A tryptophan on a loop offers its broad ring to any binder approaching this site on an ATP-binding cassette domain-containing protein from Actinomycetes. Our binder is an 87-residue minibinder. Every structure and binding outcome here is computed rather than measured.

Target sequence: MQVIFEGVGHRFPSGPWLFRGLTKTLTPGEVYALVGPSGSGKSTLLSLIAGWVEPAEGEIRISGEGRTSWVFQNPHGTAHRSALDHVVLPLLSRGLTRSEAEEEALGILSTFTLADVAHQPFSSLSGGEAQRLMLARAVASEPALFLIDEPTAQLDLHTRQEVNAAIARLANMKTIVVVATHDQETRDMCTSVLDLRHYQDLDERRAPSQSSTSVLPNSPTRGLEGGA

Starting binder: MDKIMKKALKQLGKEFGEGAEKLAEKLYKNKKITSKEALKILEEYIKKYEIDESAAKNVLRFVILQRKYRGIDPSELEKLFKERFEQ

Structure prediction before any mutation:
């Protein structure tokens, strides 16, 4: 699978461009940190990749087959069901027997440092444990494309480190992983960076094309492809 | 509803269940819904379909974003989100 951006730009109707001219190919085995300031369109780009909205400009093509998993900012689950059951369910959906699914689910939970809480109900998990469980559950579905939206935004510093370590383990998979984040430590654990600031068009009313760092030539190209 | 929104709703249903898909569709289609009316629908669907609280939070966030993408005023749903899930 590849995710191919060809001149992609987007804006909300009547709004400024969030980014424009995004041209890039995402490949398996990479964990992409999707970065940019608040309001730069990180969640919007995840929605575009997922096919939940059509880009205002350009084209996104997904070549190849496979599942897309989305891990949302807030973990969710069935309160009375165990952590193990949450991972077993996608494995059953892939055609494993109950016995096979439980064995594999325990292995996945161990990889995400959840073995000690495998039999605890979801409602008893800490925020960090619940977030790591969302990652574990998504892994169990064997996604080809893995979209993660602000995985540490609601967590204290120590708990962020635990979730970031879990995200770093995703680099060992043959999956395209895109992590939208403001957290520098999360960014540092990723294998590649997709920085929306490189594709922001300065607002036409605010930002002429000239750089202030020297007497720039008349070229209008300094850092202004992609919508703001 | 357009084809992209229908696809997004189906994907949401795969992640959070059929009740979540129906809740999202109900909230999305009522463009002029007040936060009070939206709360009533939210609580009805959570109860009827036994939707997890965090799943309901993610559904409401999804609808808010889909409105924004299409130029539909999200403010009443944003008010509901703050009052119900951030406080």
């Amino acid at each position: 699978m590849q995710v191919i951006f060809e001149g992609v730009g987007h804006r909300f109707p009547s709004g400024p461009w969030l980014f424009r001219g995004l041209t890039k190919t995402l490949t398996p085995g990479e964990v992409y940190a999707l970065v940019g300031p608040s309001g730069s369109g990180k969640s919007t780009l995840l929605s575009l990749i997922a096919g939940w909205v059509e880009p205002a400009e350009g084209e996104i093509r997904i070549s190849g087959e496979g599942r897309t998993s989305w891990v949302f900012q807030n973990p969710h689950g069935t309160a009375h069901r165990s952590a193990l059951d949450h991972v077993v369910l996608p494995l059953l959906s892939r055609g494993l027997t109950r016995s096979e699914a439980e064995e594999e689910a325990l292995g996945i939970l161990s990889t995400f440092t959840l073995a000690d809480v495998a039999h605890q109900p979801f409602s008893s998990l800490s925020g960090g444990e619940a977030q790591r469980l969302m990652l574990a559950r998504a892994v169990a579905s064997e996604p080809a494309l893995f979209l993660i939206d602000e995985p540490t935004a609601q967590l204290d510093l120590h708990t962020r480190q635990e979730v970031n370590a879990a995200i770093a383990r995703l680099a060992n998979m043959k999956t395209i992983v895109v992590v939208a984040t403001h957290d520098q430590e999360t960014r540092d654990m990723c294998t590649s960076v997709l920085d929306l600031r490189h594709y922001q068009d300065l607002d036409e009313r605010r930002a002429p094309s000239q750089s202030s760092t020297s007497v720039l030539p008349n070229s209008p190209t300094r850092g202004l492809e992609g919508g703001a | 509803m357009d084809k992209i929104m229908k696809k997004a709703l189906k994907q949401l249903g795969k992640e959070f269940g059929e009740g979540a898909e129906k809740l999202a569709e109900k909230l999305y289609k009522n463009k002029k819904i007040t936060s009070k009316e939206a709360l009533k629908i939210l609580e009805e669907y959570i109860k009827k379909y036994e939707i997890d609280e965090s799943a309901a939070k993610n559904v409401l966030r999804f609808v808010i974003l889909q409105r924004k993408y299409r130029g539909i005023d999200p403010s009443e749903l944003e008010k509901l989100f703050k009052e119900r899930f951030e406080q």

That tryptophan is the target's Trp52. Binder helices 1 and 4 both meet it, and also reach target Phe72 and His76. Each mutant is compared with its parent, the best design so far.

## Mutant 1: E15N

Problem: Binder Glu15, in helix 1, touches target Phe72, hydrogen-bonds to His76 and forms a salt bridge with Arg137. Is E15N an upgrade?

Solution: No, a predicted downgrade. The mutant cannot be placed reliably, but short, neutral asparagine probably fails to replace glutamate's reach and charge.

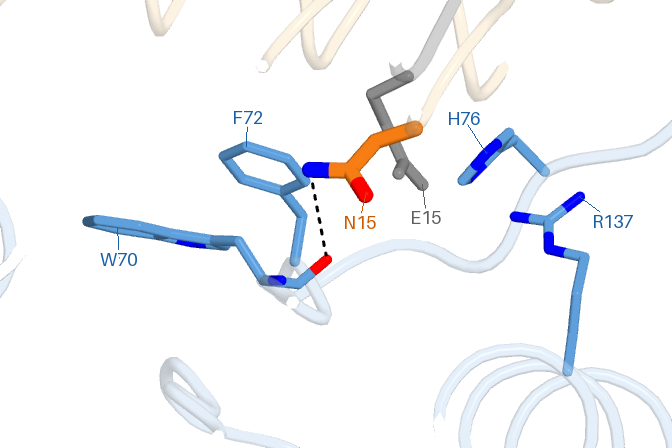
E15N (old side chain gray, new orange) with target Trp70, Phe72, His76 and Arg137 (blue). Only one of the repeated predictions is pictured each time, with dashes for its possible hydrogen bonds; the description keeps to bonds found in a majority of the models.

## Mutant 2: A8E

Problem: Binder Ala8, in helix 1, rests against target Trp52. After A8E, does the binder attach better?

Solution: No, it is predicted to attach less well, and its placement is uncertain. A larger, charged side chain probably fits poorly against the ring.

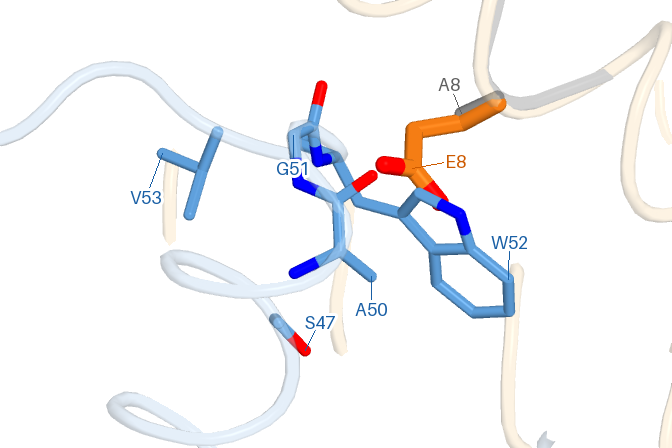
A8E laid onto the parent's pose, with target Ser47, Ala50, Gly51, Trp52 and Val53.

## Mutant 3: K14E

Problem: Binder Lys14, in helix 1, has no lasting target contact. True or false: K14E changes binding very little.

Solution: False; predicted binding improves, and this becomes the parent. Glu14 forms a salt bridge with target Arg67, which lysine may have repelled.

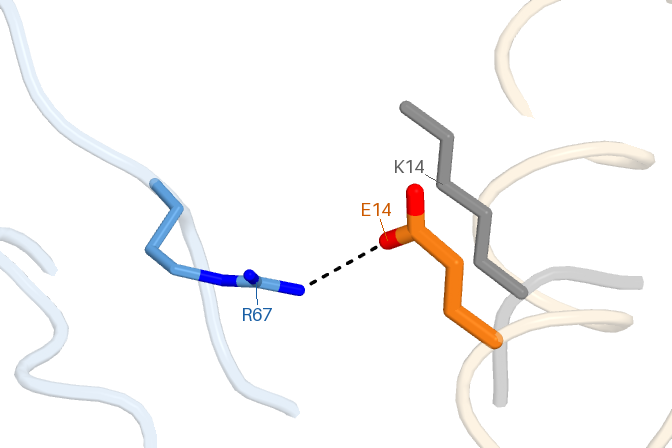
K14E with target Arg67.

## Mutant 4: E14D

Problem: Binder Glu14 now pairs with target Arg67. Does shortening it with E14D reduce affinity?

Solution: No, predicted affinity seems steady, and Glu14 stays. Aspartate loses the salt bridge, so replacing positive charge with negative may matter more than the bridge itself.

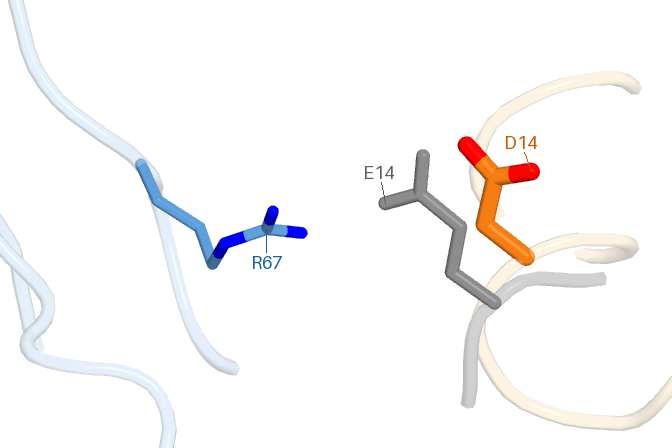
E14D with target Arg67.

## Mutant 5: S54D

Problem: Binder Ser54, in helix 4, touches target His76 and hydrogen-bonds to the backbone of Asn74 and Pro75. Is S54D bad news?

Solution: Yes, predicted binding suffers. Aspartate keeps only the His76 contact. Its added bulk and charge may be unwelcome so near the target's backbone.

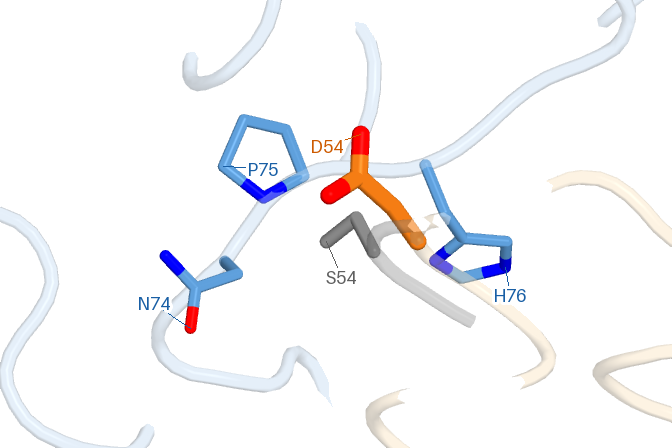
S54D with target Asn74, Pro75 and His76.

## Mutant 6: R70Y

Problem: Binder Arg70, in helix 4, grazes target Pro13 and Trp52. Following R70Y, how does the binder compare?

Solution: It is predicted to bind worse than the parent. Tyrosine finds no consistent partner, perhaps because its rigid ring lacks arginine's flexible reach.

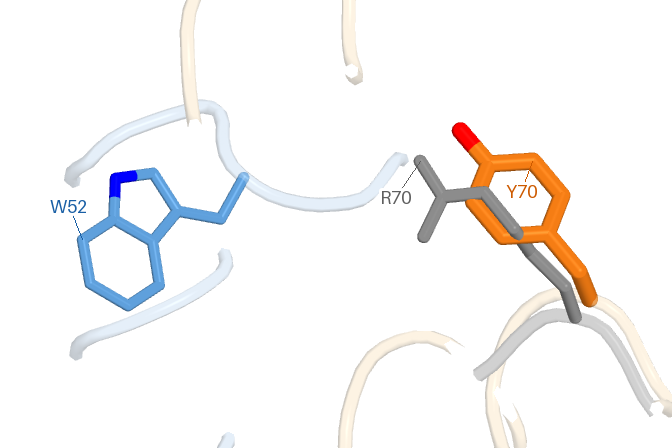
R70Y with target Trp52.

## Mutant 7: D52Y

Problem: Asp52, on a binder loop, brushes target His76 and Gly77. Is D52Y an upgrade?

Solution: No, a large predicted downgrade. No dependable arrangement emerges. Losing the small acidic group may unsettle the loop, and the ring may add crowding.

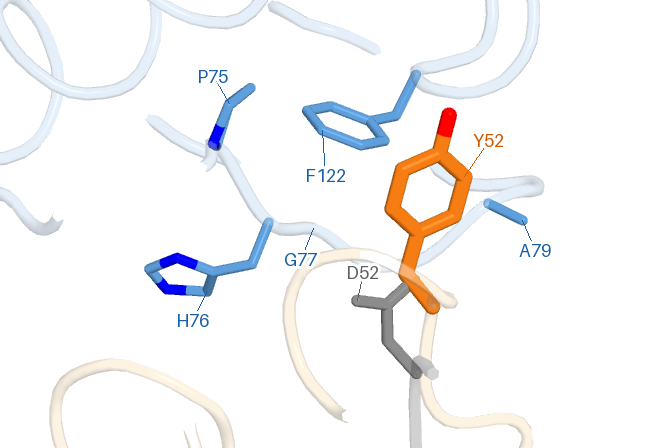
D52Y with target Pro75, His76, Gly77, Ala79 and Phe122.

## Mutant 8: Q66L

Problem: Binder Gln66, in helix 4, hydrogen-bonds to the backbone of target Trp52. Does Q66L help the binder attach?

Solution: No, it is expected to attach less well. Leucine's side chain cannot hydrogen-bond and loses touch with the target. A new bond from binder Asn58 to target Asn74's backbone apparently does not compensate.

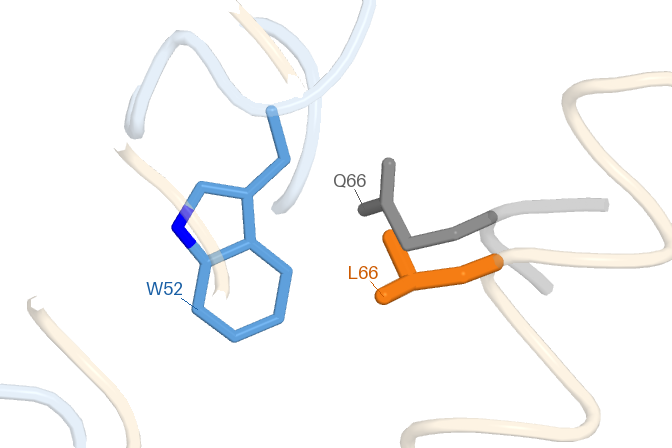
Q66L with target Trp52.

## Mutant 9: Q66H

Problem: Q66H puts a polar ring where binder Gln66 bonds to target Trp52. True or false: binding changes very little.

Solution: False; modelled binding deteriorates. Histidine lies against Trp52 without the backbone bond. Both substitutions here suggest that this parent benefits from glutamine's hydrogen bond.

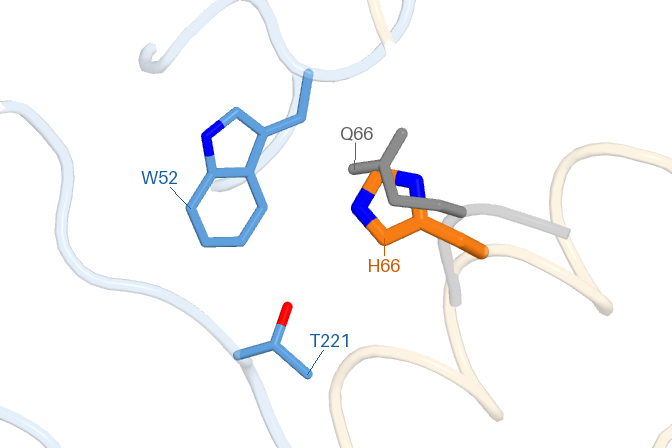
Q66H with target Trp52 and Thr221.

## Mutant 10: Y69D

Problem: Binder Tyr69, in helix 4, nestles among target Phe12, Thr44, Ser47 and Val53, hydrogen-bonding to Ser47. Does Y69D reduce affinity?

Solution: No, computed affinity seems steady, and the parent stays. Aspartate still touches Val53 and hydrogen-bonds to target His10. Gains elsewhere, including binder Leu65 against target Phe12, may offset the missing ring.

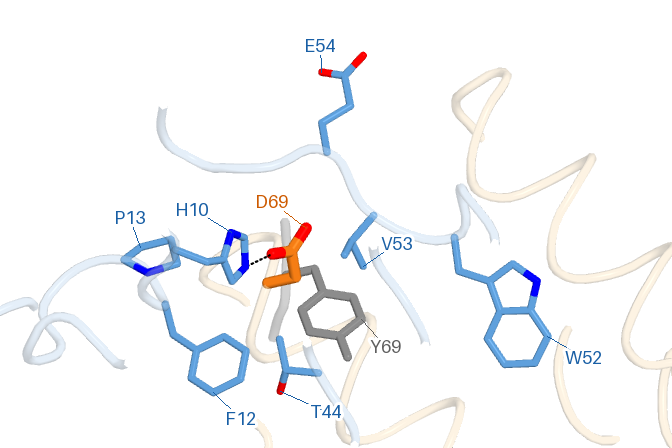
Y69D with target His10, Phe12, Thr44 and Val53, among others.

## Mutant 11: D52N

Problem: D52N removes the charge from binder Asp52, which skims target His76 and Gly77. Is that bad news?

Solution: Yes, binding is predicted to suffer. Asparagine hydrogen-bonds to Gly77's backbone, but the binder shifts and its Gln66 loses the bond to target Trp52. With size nearly unchanged, the charge seems to matter.

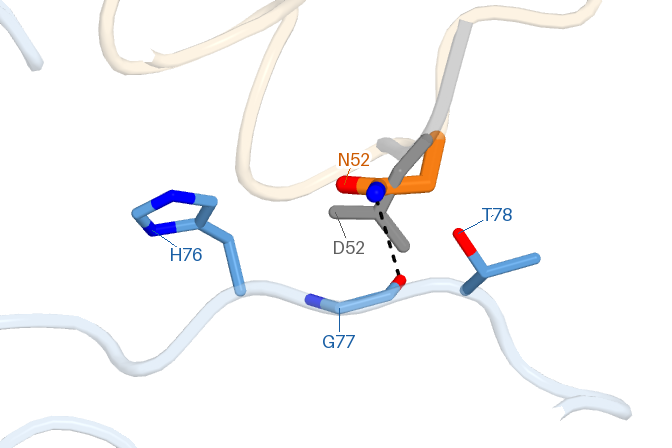
D52N, the old binder laid onto the new pose, with target His76, Gly77 and Thr78.

## Mutant 12: A8Y and Y69L

Problem: Binder Ala8 meets target Trp52, while binder Tyr69 covers the patch around target Phe12 and Ser47. How does A8Y with Y69L compare with the parent?

Solution: It is predicted to bind far worse, with no trustworthy placement. Crowding at Trp52 would fit the A8E result, but neither substitution is tested alone.

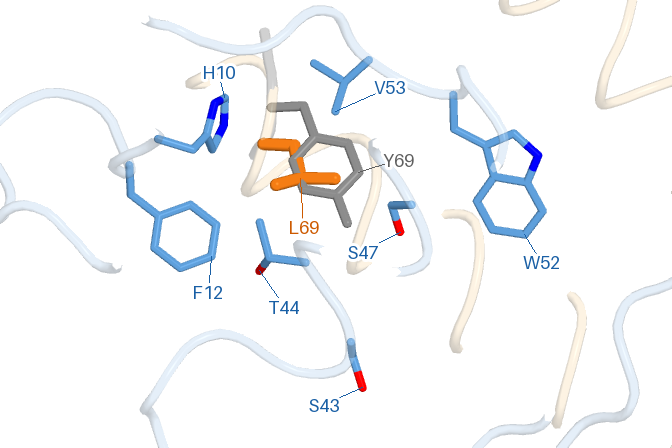
Y69L with target Phe12, Thr44, Ser47 and Val53, among others.

## Mutant 13: D52Q and A55H

Problem: Binder Asp52 and nearby Ala55, in helix 4, both lightly contact target His76. Is D52Q with A55H an upgrade?

Solution: No, a steep predicted downgrade, and the binder's position is unresolved. Lost charge, added bulk or both could be responsible.

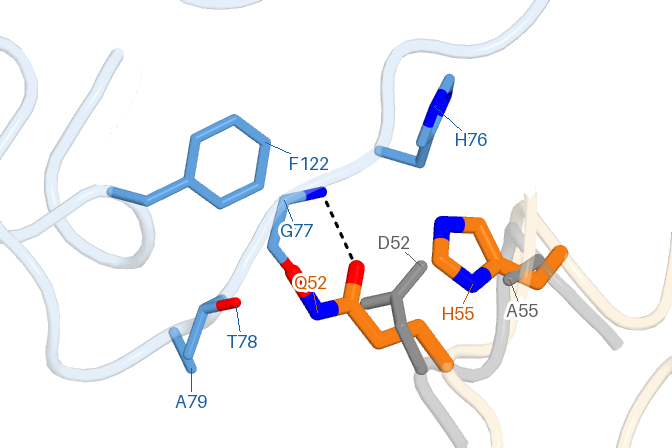
D52Q and A55H with target His76, Gly77, Thr78, Ala79 and Phe122.

## Mutant 14: S54G

Problem: Binder Ser54 hydrogen-bonds to the target's backbone at Asn74 and Pro75. Does the binder attach better when S54G removes that side chain?

Solution: Yes, it is predicted to attach far better, and this becomes the parent. Glycine only skims the loop, but binder Lys57 and Asn58 gain hydrogen bonds to target Asn74. Removing bulk probably lets these neighbours settle in, consistent with the larger aspartate faring worse.

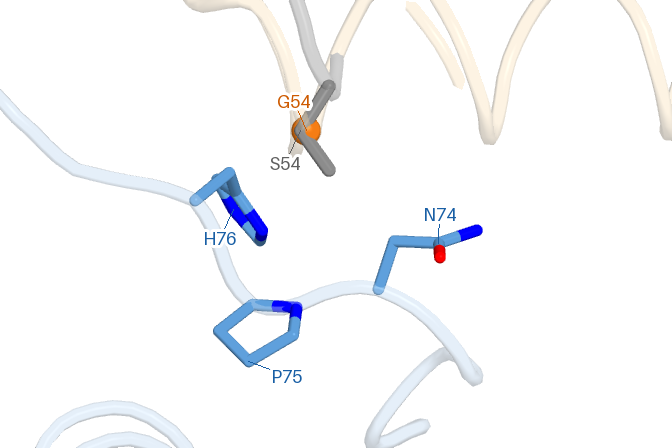
S54G with target Asn74, Pro75 and His76.

## Mutant 15: I4G

Problem: Binder Ile4, in helix 1, leans on target Trp52 and Glu54. True or false: I4G changes binding very little.

Solution: True, as modelled, so the parent stays. Glycine hardly reaches the target, but new contacts may compensate: binder Lys7 bonds to target Ala50's backbone, and binder Gln11 presses against Trp52. Binder Arg70 also takes over from Gln66 in bonding to that tryptophan's backbone.

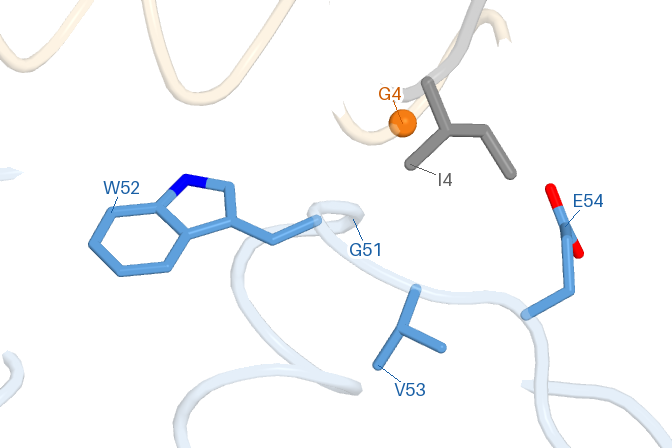
I4G with target Gly51, Trp52, Val53 and Glu54.

## Mutant 16: F16Y and D52S

Problem: Binder Phe16, in helix 1, contacts target Phe72 and His76, and binder Asp52 now rests on His76 too. Does F16Y with D52S reduce affinity?

Solution: Yes, predicted affinity seems to decrease. Tyrosine keeps both contacts, but serine only grazes the target, and binder Glu15 lets go of Phe72 and His76. Losing aspartate again is a plausible cause, though the two effects cannot be separated.

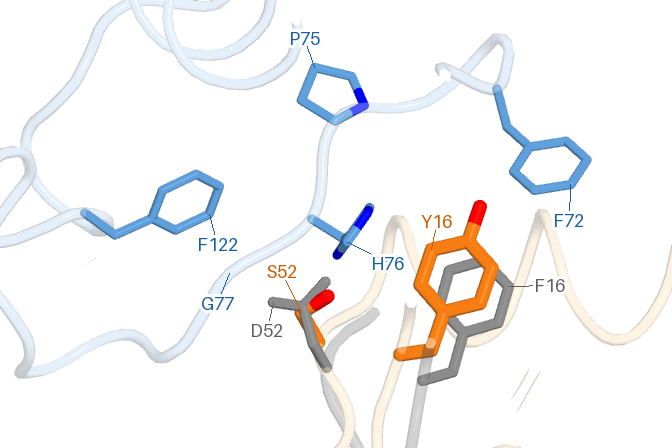
F16Y and D52S with target Phe72, Pro75, His76, Gly77 and Phe122.

## Mutant 17: G71I

Problem: Binder Gly71, in the loop after helix 4, just reaches target Pro13. Is G71I bad news?

Solution: Yes, predicted binding suffers badly. Isoleucine makes no lasting contact. Despite gains elsewhere, binder Gln66, Lys68 and Tyr69 lose interactions with target Trp52, Phe12 and Thr44, respectively. Glycine may permit a turn that branched isoleucine resists.

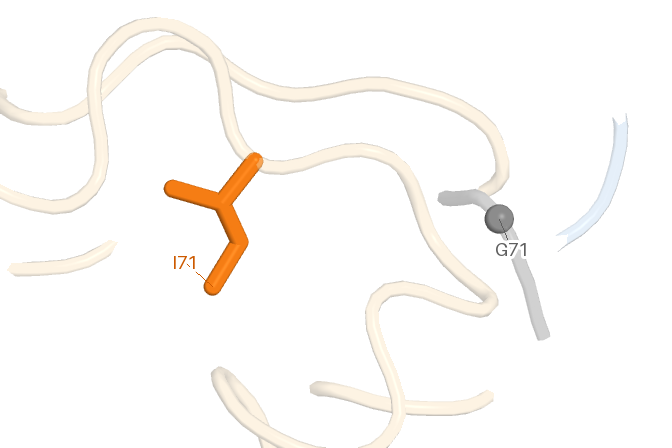
G71I, the old binder laid onto the new pose, with no target residue close enough to draw.

## Mutant 18: I4G and F16Q

Problem: Binder Ile4 touches target Trp52 and Glu54, and binder Phe16 touches target Phe72 and His76. Following I4G with F16Q, how does the binder compare?

Solution: It is predicted to bind better than the parent, and both substitutions are kept. Gln16 retains phenylalanine's partners. Binder Gln11 trades its hydrogen bond to Trp52 for one to target Thr68's backbone, and lies against target Trp52 and Trp70, while binder Glu15 releases His76. This rearrangement may explain the gain. Since I4G alone is neutral, F16Q seems to contribute, though it may need the glycine.

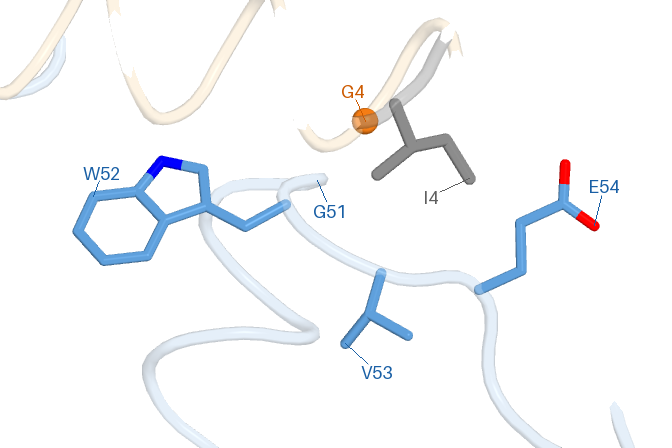
I4G with target Gly51, Trp52, Val53 and Glu54.

## What this target wants

Mutant 18 is the best overall. It carries I4G, K14E, F16Q and S54G, and is predicted to bind far better than the start, with a confidently modelled interface.

Final binder: MDKGMKKALKQLGEEQGEGAEKLAEKLYKNKKITSKEALKILEEYIKKYEIDEGAAKNVLRFVILQRKYRGIDPSELEKLFKERFEQ

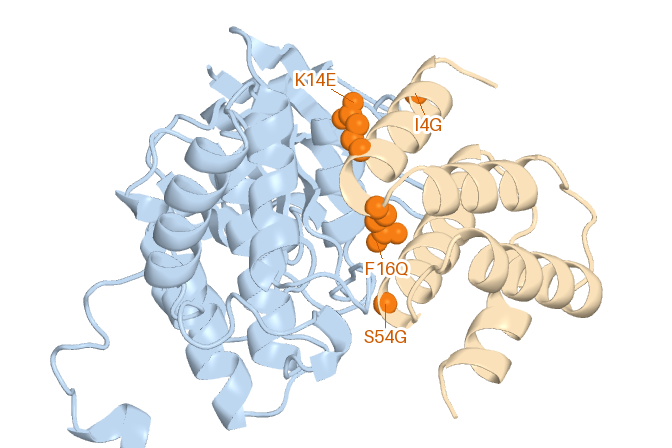
The final complex, target pale blue and binder pale orange, with side chains that differ from the start as orange spheres.

The predictions favor surrounding target Trp52 with the binder's small Ala8, Gln11 and aromatic Phe62, plus a hydrogen bond to its backbone from binder Gln66 or Arg70. Binder Leu65, Lys68 and Tyr69 cover target Phe12, although aspartate can replace that tyrosine.

Along the target's stretch from Trp70 to Gly77, they favor largely polar binder residues: long, acidic Glu15, Gln16 (tested alongside Gly4) and short, acidic Asp52. Glycine at binder position 54 appears to let Lys57 and Asn58 engage target Asn74. Near target Arg67, either acid at binder position 14 is preferred to lysine.

On the binder, the predictions argue against adding bulk or charge at positions 8 and 54, replacing Asp52, swapping Glu15 for a short amide, putting leucine or histidine at 66 or tyrosine at 70, and giving Gly71 a bulky, branched side chain.